# Reshaping a minibinder's interface with AdhR

The target is the HTH-type transcriptional regulator AdhR from Alphaproteobacteria.

Target sequence: MRIAEAAARCGLNIATIRYYETKGLIPNVGRGSDGQRRFSPENVDWLTLLYWLRETGMPMKVMQRFAALYAQGDATIADRKQILLTHSKLLAKRRHDLDRCEEILARKLEIYEGELR

Starting binder: HSEFSAEEVIRELRELREQLEKAKSSEEARKIFRRMQRVMNENPEFKENPEVRELVIQMIFIILIFLFTSPPHQ

Structure prediction before any mutation:
Amino acid sequence: MRIAEAAARCGLNIATIRYYETKGLIPNVGRGSDGQRRFSPENVDWLTLLYWLRETGMPMKVMQRFAALYAQGDATIADRKQILLTHSKLLAKRRHDLDRCEEILARKLEIYEGELR
Amino acid sequence: HSEFSAEEVIRELRELREQLEKAKSSEEARKIFRRMQRVMNENPEFKENPEVRELVIQMIFIILIFLFTSPPHQ
């Protein structure tokens, strides 16, 4: 499929897809007889995953390393798994820290509302 | 015709997550993942809903494990 259809299916804008391509994050993007990019269904799945990894705060360098390891095939499965496990632990810590911040904010708002002097 | 409420979208995503947790093949996992993509594309107004985001992120990690960190079978 062409880049406009791929963008619609991923829920990404075309500029984001082009940016990911320039960063080497999208393996095996084909070209049609017209020279235009052709995205496979697998490319679209991968683009969606890249978007959400970025949304969870995965650094671009880590995303580039994950993509490079994936392109090397099955020999790198353990390394890829470790990248995901490390990021998952970071997300759990960030969620915990955010919950504590929300708790502090909620207490401050209760004090302001209960300000009866 | 995206006339779903946030609660209907959340229910659908929970069902998809449950199916994904039970999936036994990468083909099955891809089908469930593509269904999730359709739900989100048809209901873009809920992309920022915290419960929707958490469900999607959980499914993304399950998919990444399935599709990009296949277990050895030798």
């Amino acid at each position: 499929m062409r880049i406009a259809e791929a963008a619609a299916r991923c829920g990404l804008n075309i500029a984001t897809i082009r940016y990911y391509e320039t960063k080497g994050l999208i393996p095996n993007v084909g070209r049609g007889s017209d020279g235009q990019r052709r995205f496979s269904p697998e490319n679209v799945d991968w683009l969606t995953l890249l978007y959400w990894l970025r949304e969870t705060g995965m650094p671009m360098k880590v995303m580039q390393r994950f993509a490079a390891l994936y392109a090397q095939g099955d020999a790198t499965i353990a390394d890829r798994k470790q990248i995901l496990l490390t990021h998952s632990k970071l997300l759990a810590k960030r969620r915990h820290d955010l919950d504590r911040c929300e708790e502090i904010l909620a207490r401050k708002l209760e004090i302001y509302e209960g300000e009866l002097r | 015709h995206s006339e779903f409420s946030a609660e209907e979208v959340i229910r659908e995503l929970r069902e998809l997550r449950e199916q994904l947790e039970k999936a036994k093949s990468s083909e099955e996992a891809r089908k469930i993942f593509r269904r999730m993509q359709r739900v989100m594309n048809e209901n873009p107004e809920f992309k920022e809903n915290p419960e929707v985001r958490e469900l999607v992120i959980q499914m993304i990690f399950i998919i990444l494990i399935f599709l990009f960190t296949s277990p050895p079978h030798q």

All structures and effects described here are computed, and none has been confirmed by experiment.

## Helix 2 and the target's Asp45

The first trial, Q37E, is predicted to impair binding. In the starting design, Gln37 on the binder's second helix lies against the target's Thr48 and hydrogen-bonds to it. The glutamate variant cannot be placed reliably, perhaps because its negative charge sits poorly near the target's Asp45.

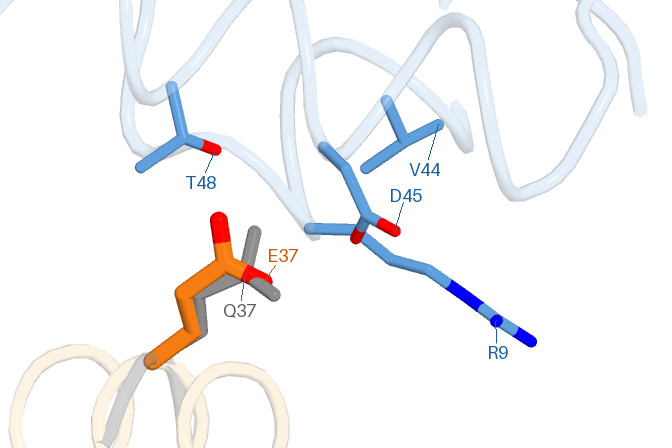
Q37E, laid onto the earlier design's pose near the target's Arg9, Val44, Asp45 and Thr48, with the old side chain gray, the new one orange and target residues blue. In every panel, a dashed line is a polar contact in that particular model; only those that persist from model to model count as bonds in the text.

With R34I, predicted binding is weaker. The binder's Arg34 rests on the target's Asp45 and forms a salt bridge with it. Isoleucine has no charge to offer, which may explain why the variant's position is uncertain.

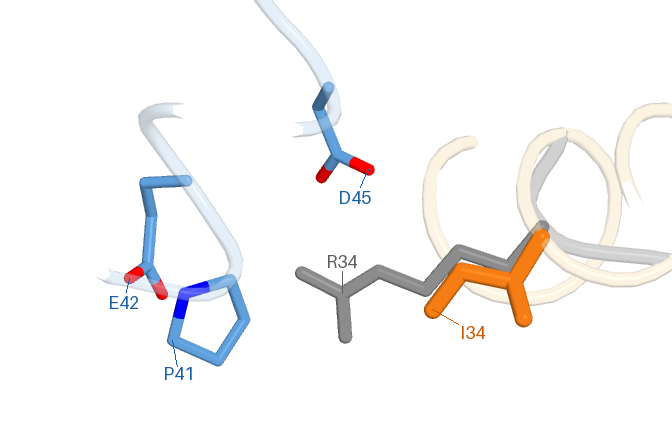
R34I, laid onto the earlier design's pose beside the target's Pro41, Glu42 and Asp45.

## The hydrophobic face of helix 3

I63L is predicted to diminish binding. Ile63, on the binder's third helix, touches the target's Leu49. Leucine is just as large and hydrophobic but branches farther from the backbone, so shape may matter here, although there is no dependable model of the complex to confirm it.

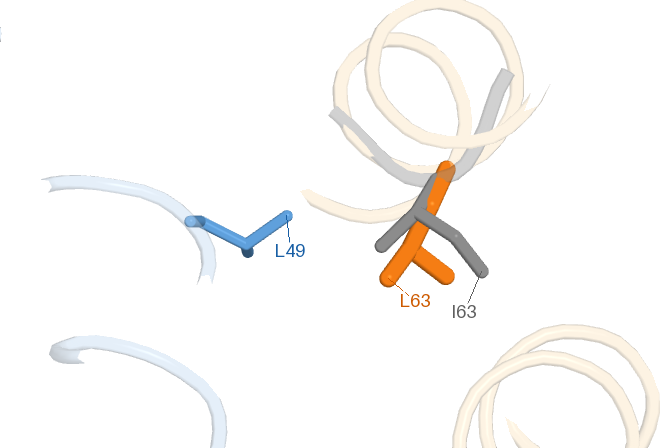
I63L beside the target's Leu49.

Predicted binding also weakens with L64F. The binder's Leu64 nestles among the target's Leu49, Leu53, Phe66 and Leu84. A rigid aromatic ring may be too bulky for that space, and the variant finds no clear way to dock.

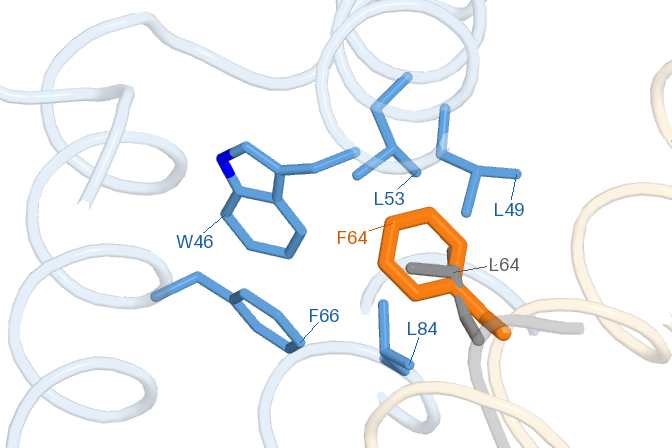
L64F among the target's Trp46, Leu49, Leu53, Phe66 and Leu84.

The change I57M is predicted to impair binding. The binder's Ile57 leans on the target's Trp52 and Thr56. With methionine the arrangement becomes uncertain, possibly because a long, flexible chain fits less snugly than a compact, branched one.

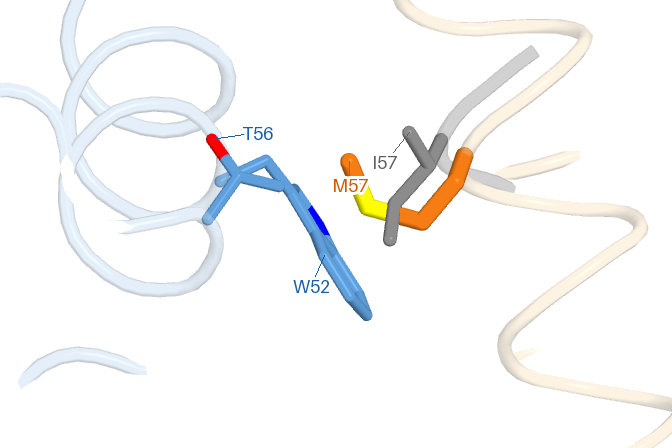
I57M next to the target's Trp52 and Thr56.

F68I leaves predicted binding about the same. Phe68, at the end of the binder's third helix, meets the target's Trp46, Leu49, Phe66 and Tyr70. Isoleucine lies against the target's Lys81 and Leu84 instead, keeping the backbone hydrogen bond to Arg80. In the binder's tail, Thr69 loses some packing while Pro71 and Pro72 reach the target's Asp74 and Tyr70, so gains may offset losses. Phenylalanine stays.

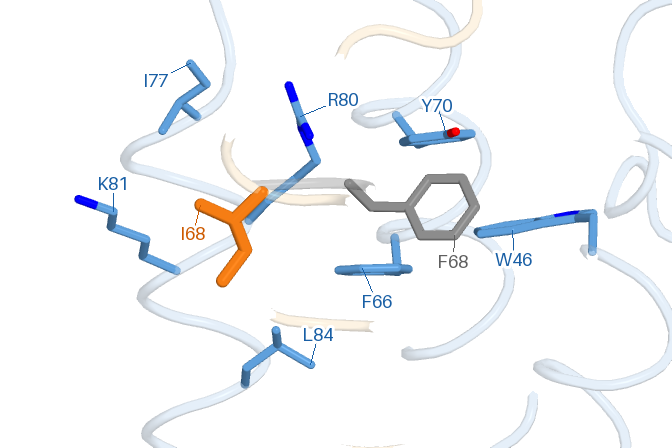
F68I with the target's Trp46, Phe66, Tyr70, Ile77, Arg80, Lys81 and Leu84.

For I63N, predicted binding is weaker. A polar amide replaces the binder's hydrophobic contact with the target's Leu49, and no trustworthy placement emerges. Taken with the leucine result, this suggests that both the shape and the nonpolar character of isoleucine count. The starting design remains the running best.

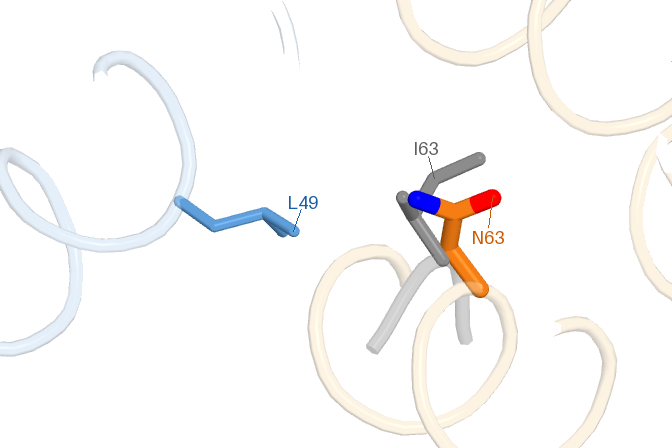
I63N beside the target's Leu49.

## Helix 2 and the neighboring Ile60

Q37R is predicted to improve binding. Arginine gives up glutamine's hydrogen bond to the target's Thr48 but still lies against that residue, and it adds a salt bridge to Asp45 and a hydrogen bond to the backbone of Arg9. Elsewhere, the binder's Thr69 meets the target's Phe66. A long, positive side chain seems to suit the site where glutamate fared poorly, and this variant becomes the running best.

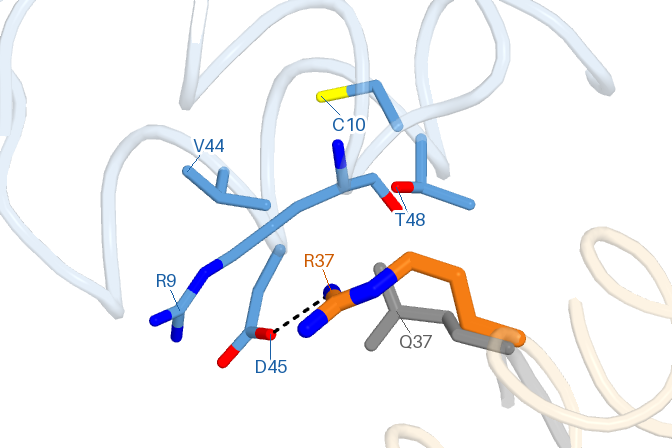
Q37R among the target's Arg9, Cys10, Val44, Asp45 and Thr48.

F33H is predicted to diminish binding sharply. The ring of the binder's Phe33 covers the target's Asp45, Thr48 and Leu49. Histidine, smaller and more polar, probably covers this patch less well, and the variant cannot be positioned with any certainty.

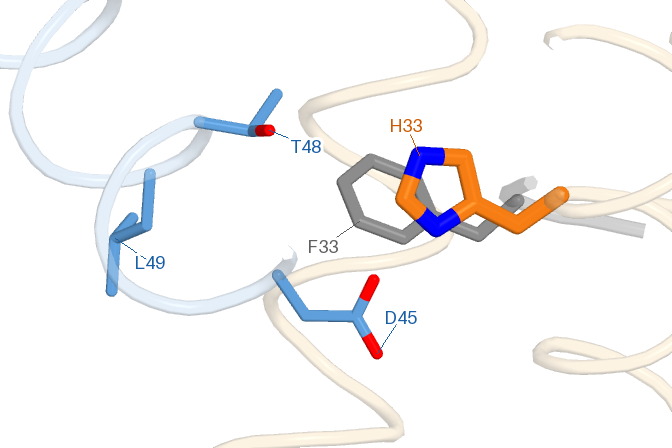
F33H facing the target's Asp45, Thr48 and Leu49.

Predicted binding is essentially unchanged by I60V. On the binder's third helix, valine reaches the target's Leu49 and Trp52 just as isoleucine does. The extra carbon appears dispensable, but removing it brings no advantage, so Ile60 remains.

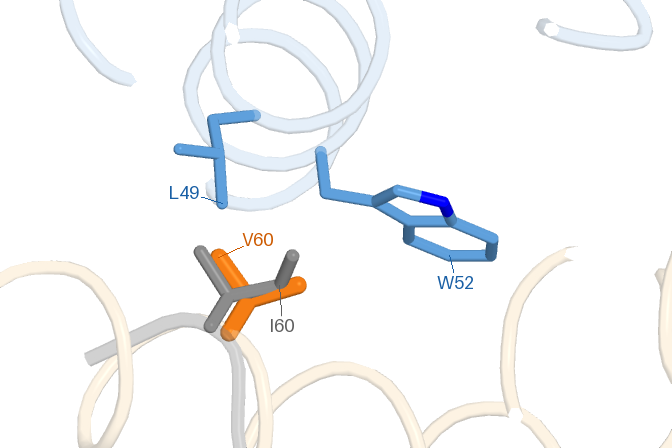
I60V against the target's Leu49 and Trp52.

N41V is predicted to boost binding. Asn41, on the binder's second helix, hydrogen-bonds to the backbone of the target's Arg9, whereas valine rests on Cys10. The binder's Arg37 also picks up the target's Val44, while its Phe61 and Leu64 lose touch with the target's His87 and Phe66, respectively. A small nonpolar contact may be worth more here than a hydrogen bond that competes with water. Val41 joins the running best.

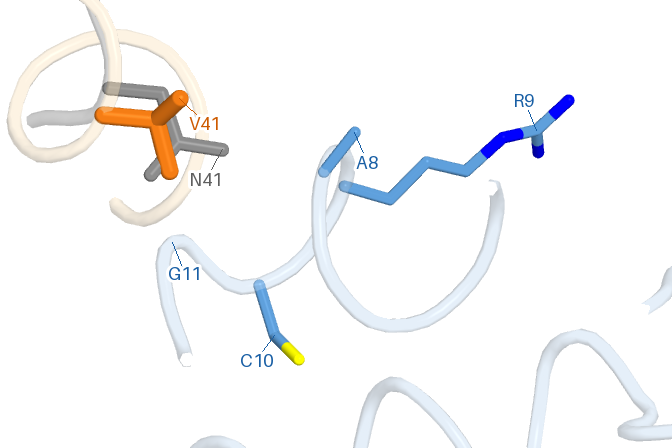
N41V near the target's Ala8, Arg9, Cys10 and Gly11.

R30K makes little difference to predicted binding. The binder's Arg30 forms a salt bridge with the target's Asp45, while lysine only grazes Glu42. Meanwhile, the binder's Phe61 regains the target's His87. The bridge may be expendable because the binder's Arg34 and Arg37 also pair with Asp45. Arg30 is kept.

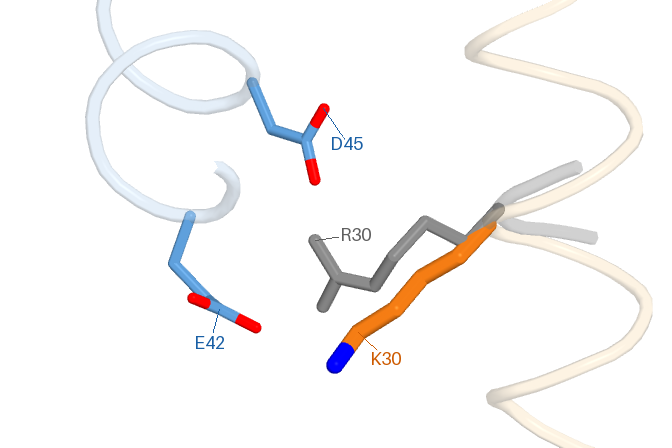
R30K near the target's Glu42 and Asp45.

R37S is predicted to impair binding. In the running best, the binder's Arg37 spans the target's Cys10, Val44 and Thr48, bonds to the Arg9 backbone and pairs with Asp45. Serine merely brushes Arg9 and Thr48. Together, the variants at this position point to a need for both reach and positive charge.

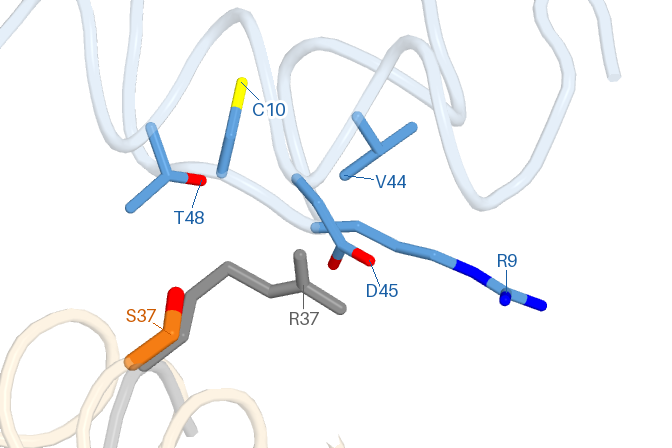
R37S with the target's Arg9, Cys10, Val44, Asp45 and Thr48.

## Helix 3 and the start of the tail

With F68Y, predicted binding is stronger. The binder's tyrosine keeps the ring contacts with the target's Trp46, Leu49, Phe66 and Tyr70, along with the backbone hydrogen bond to Arg80. Its hydroxyl has no evident partner, so the local contacts do not explain the gain. Farther along the binder, Phe61 trades the target's Leu91 for Thr56 and His87, Leu64 regains Phe66, and Pro72 leaves Asp74. Tyr68 is carried forward.

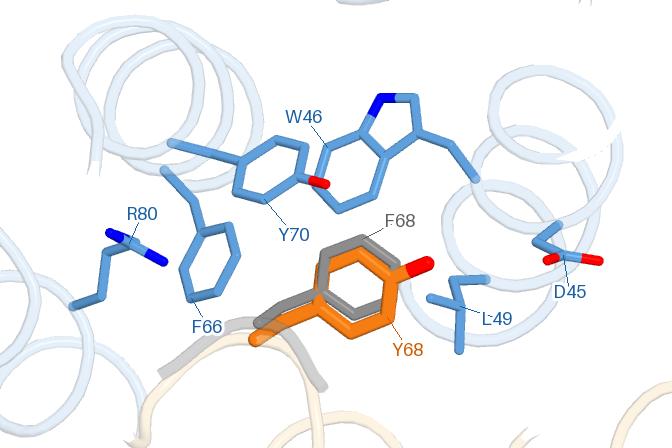
F68Y among the target's Asp45, Trp46, Leu49, Phe66, Tyr70 and Arg80.

The paired change L64A/T69A is predicted to improve binding. At binder position 64, leucine's contacts with the target's Leu49, Leu53 and Phe66 give way to alanine's with Leu84. In the binder's tail, Ala69 keeps the target's Arg80 and Lys81 but lacks threonine's reach to Phe66 and Leu84.

The rest of the interface shifts too. The binder's Ile60 gains the target's Leu53, and Phe61 gains Ser88 and Leu91, while Arg37 leaves Cys10 and both Arg53 and Ile57 leave Trp52. Smaller side chains may let the helix settle differently, which would fit the poor result with Phe64. Neither alanine is tested alone, so neither can take the credit, and both enter the running best.

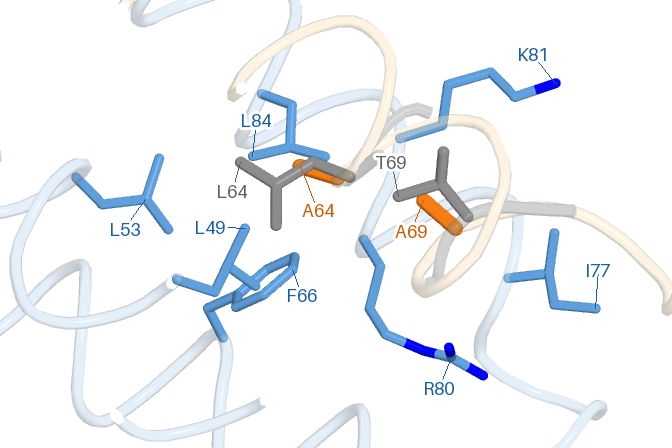
L64A/T69A with the target's Leu49, Leu53, Phe66, Ile77, Arg80, Lys81 and Leu84.

I57L has almost no effect on predicted binding. The binder's Ile57 now touches only the target's Thr56, and leucine adds Trp52. Elsewhere, the binder's Met40 gains Trp52, its Phe61 swaps Ser88 for Thr56, and its Lys47 loses Tyr51. These shifts seem to cancel, and Ile57 stays. Unlike methionine, either branched side chain appears acceptable.

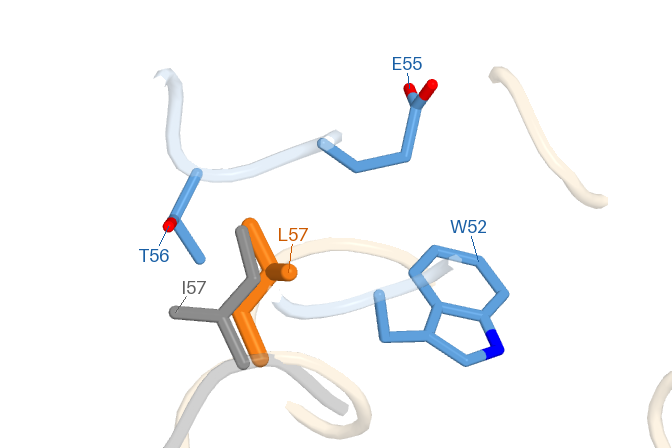
I57L beside the target's Trp52, Glu55 and Thr56.

Predicted binding is much weaker with Y68L. The binder's Tyr68 sits against the target's Trp46, Leu49 and Tyr70 and hydrogen-bonds to Arg80 through its backbone. Leucine loses that bond and lies along Arg80, Lys81 and Leu84 instead. The binder's Pro72 gains Tyr70, but its Phe33, Ile65 and Ala69 lose the target's Leu49, Leu84 and Arg80, respectively. Isoleucine was tolerated here earlier, so a ring is not always required. That variant kept the backbone bond and still had Leu64 and Thr69, either of which differences may matter.

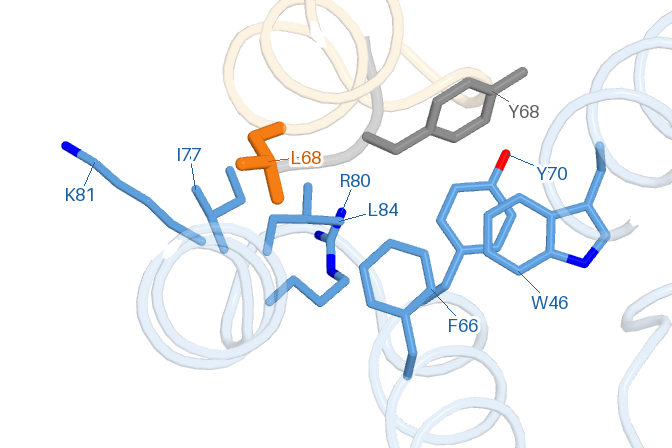
Y68L with the target's Trp46, Phe66, Tyr70, Ile77, Arg80, Lys81 and Leu84.

## What AdhR asks of a binder

The best design overall carries Q37R/N41V/L64A/F68Y/T69A, and its predicted binding is far stronger than that of the starting design.

Final binder: HSEFSAEEVIRELRELREQLEKAKSSEEARKIFRRMRRVMVENPEFKENPEVRELVIQMIFIIAIFLYASPPHQ

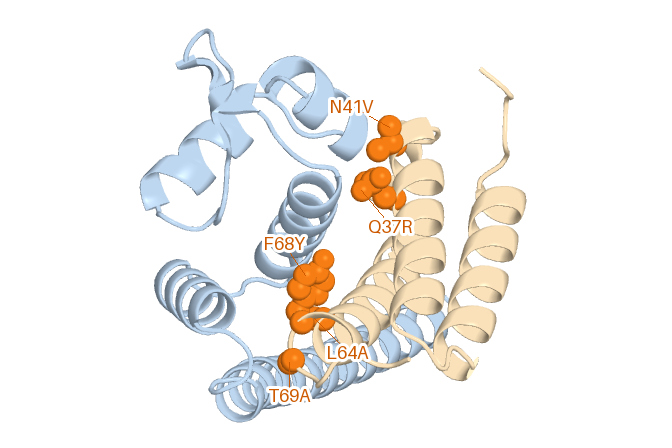
The whole final complex, with the target pale blue, the binder pale orange and the side chains that differ from the start as orange spheres.

On the binder's second helix, the predictions favor arginines at positions 34 and 37 facing the target's Asp45, with more latitude at 30. They also favor phenylalanine at 33, over the target's Thr48 and Leu49, and valine at 41, against its Cys10.

On the third helix, they favor branched hydrophobic side chains near the target's Leu49, Trp52 and Thr56: isoleucine or leucine at 57, isoleucine or valine at 60, and isoleucine at 63. Tyrosine does best at 68, with its ring against the target's Trp46 and Tyr70 and its backbone bonded to Arg80. Alanines at 64 and 69 are favored as a pair. The binder's Phe61 and its salt bridges from Arg53 and Glu54 to the target's Glu55 and Arg95 also support the modelled interface, though none is varied.

The predictions argue against an acidic or very short side chain at binder position 37, isoleucine at 34, methionine at 57, leucine or asparagine at 63, and a bulky ring at 64. The largest predicted losses come from replacing the binder's Phe33 with histidine and its Tyr68 with leucine.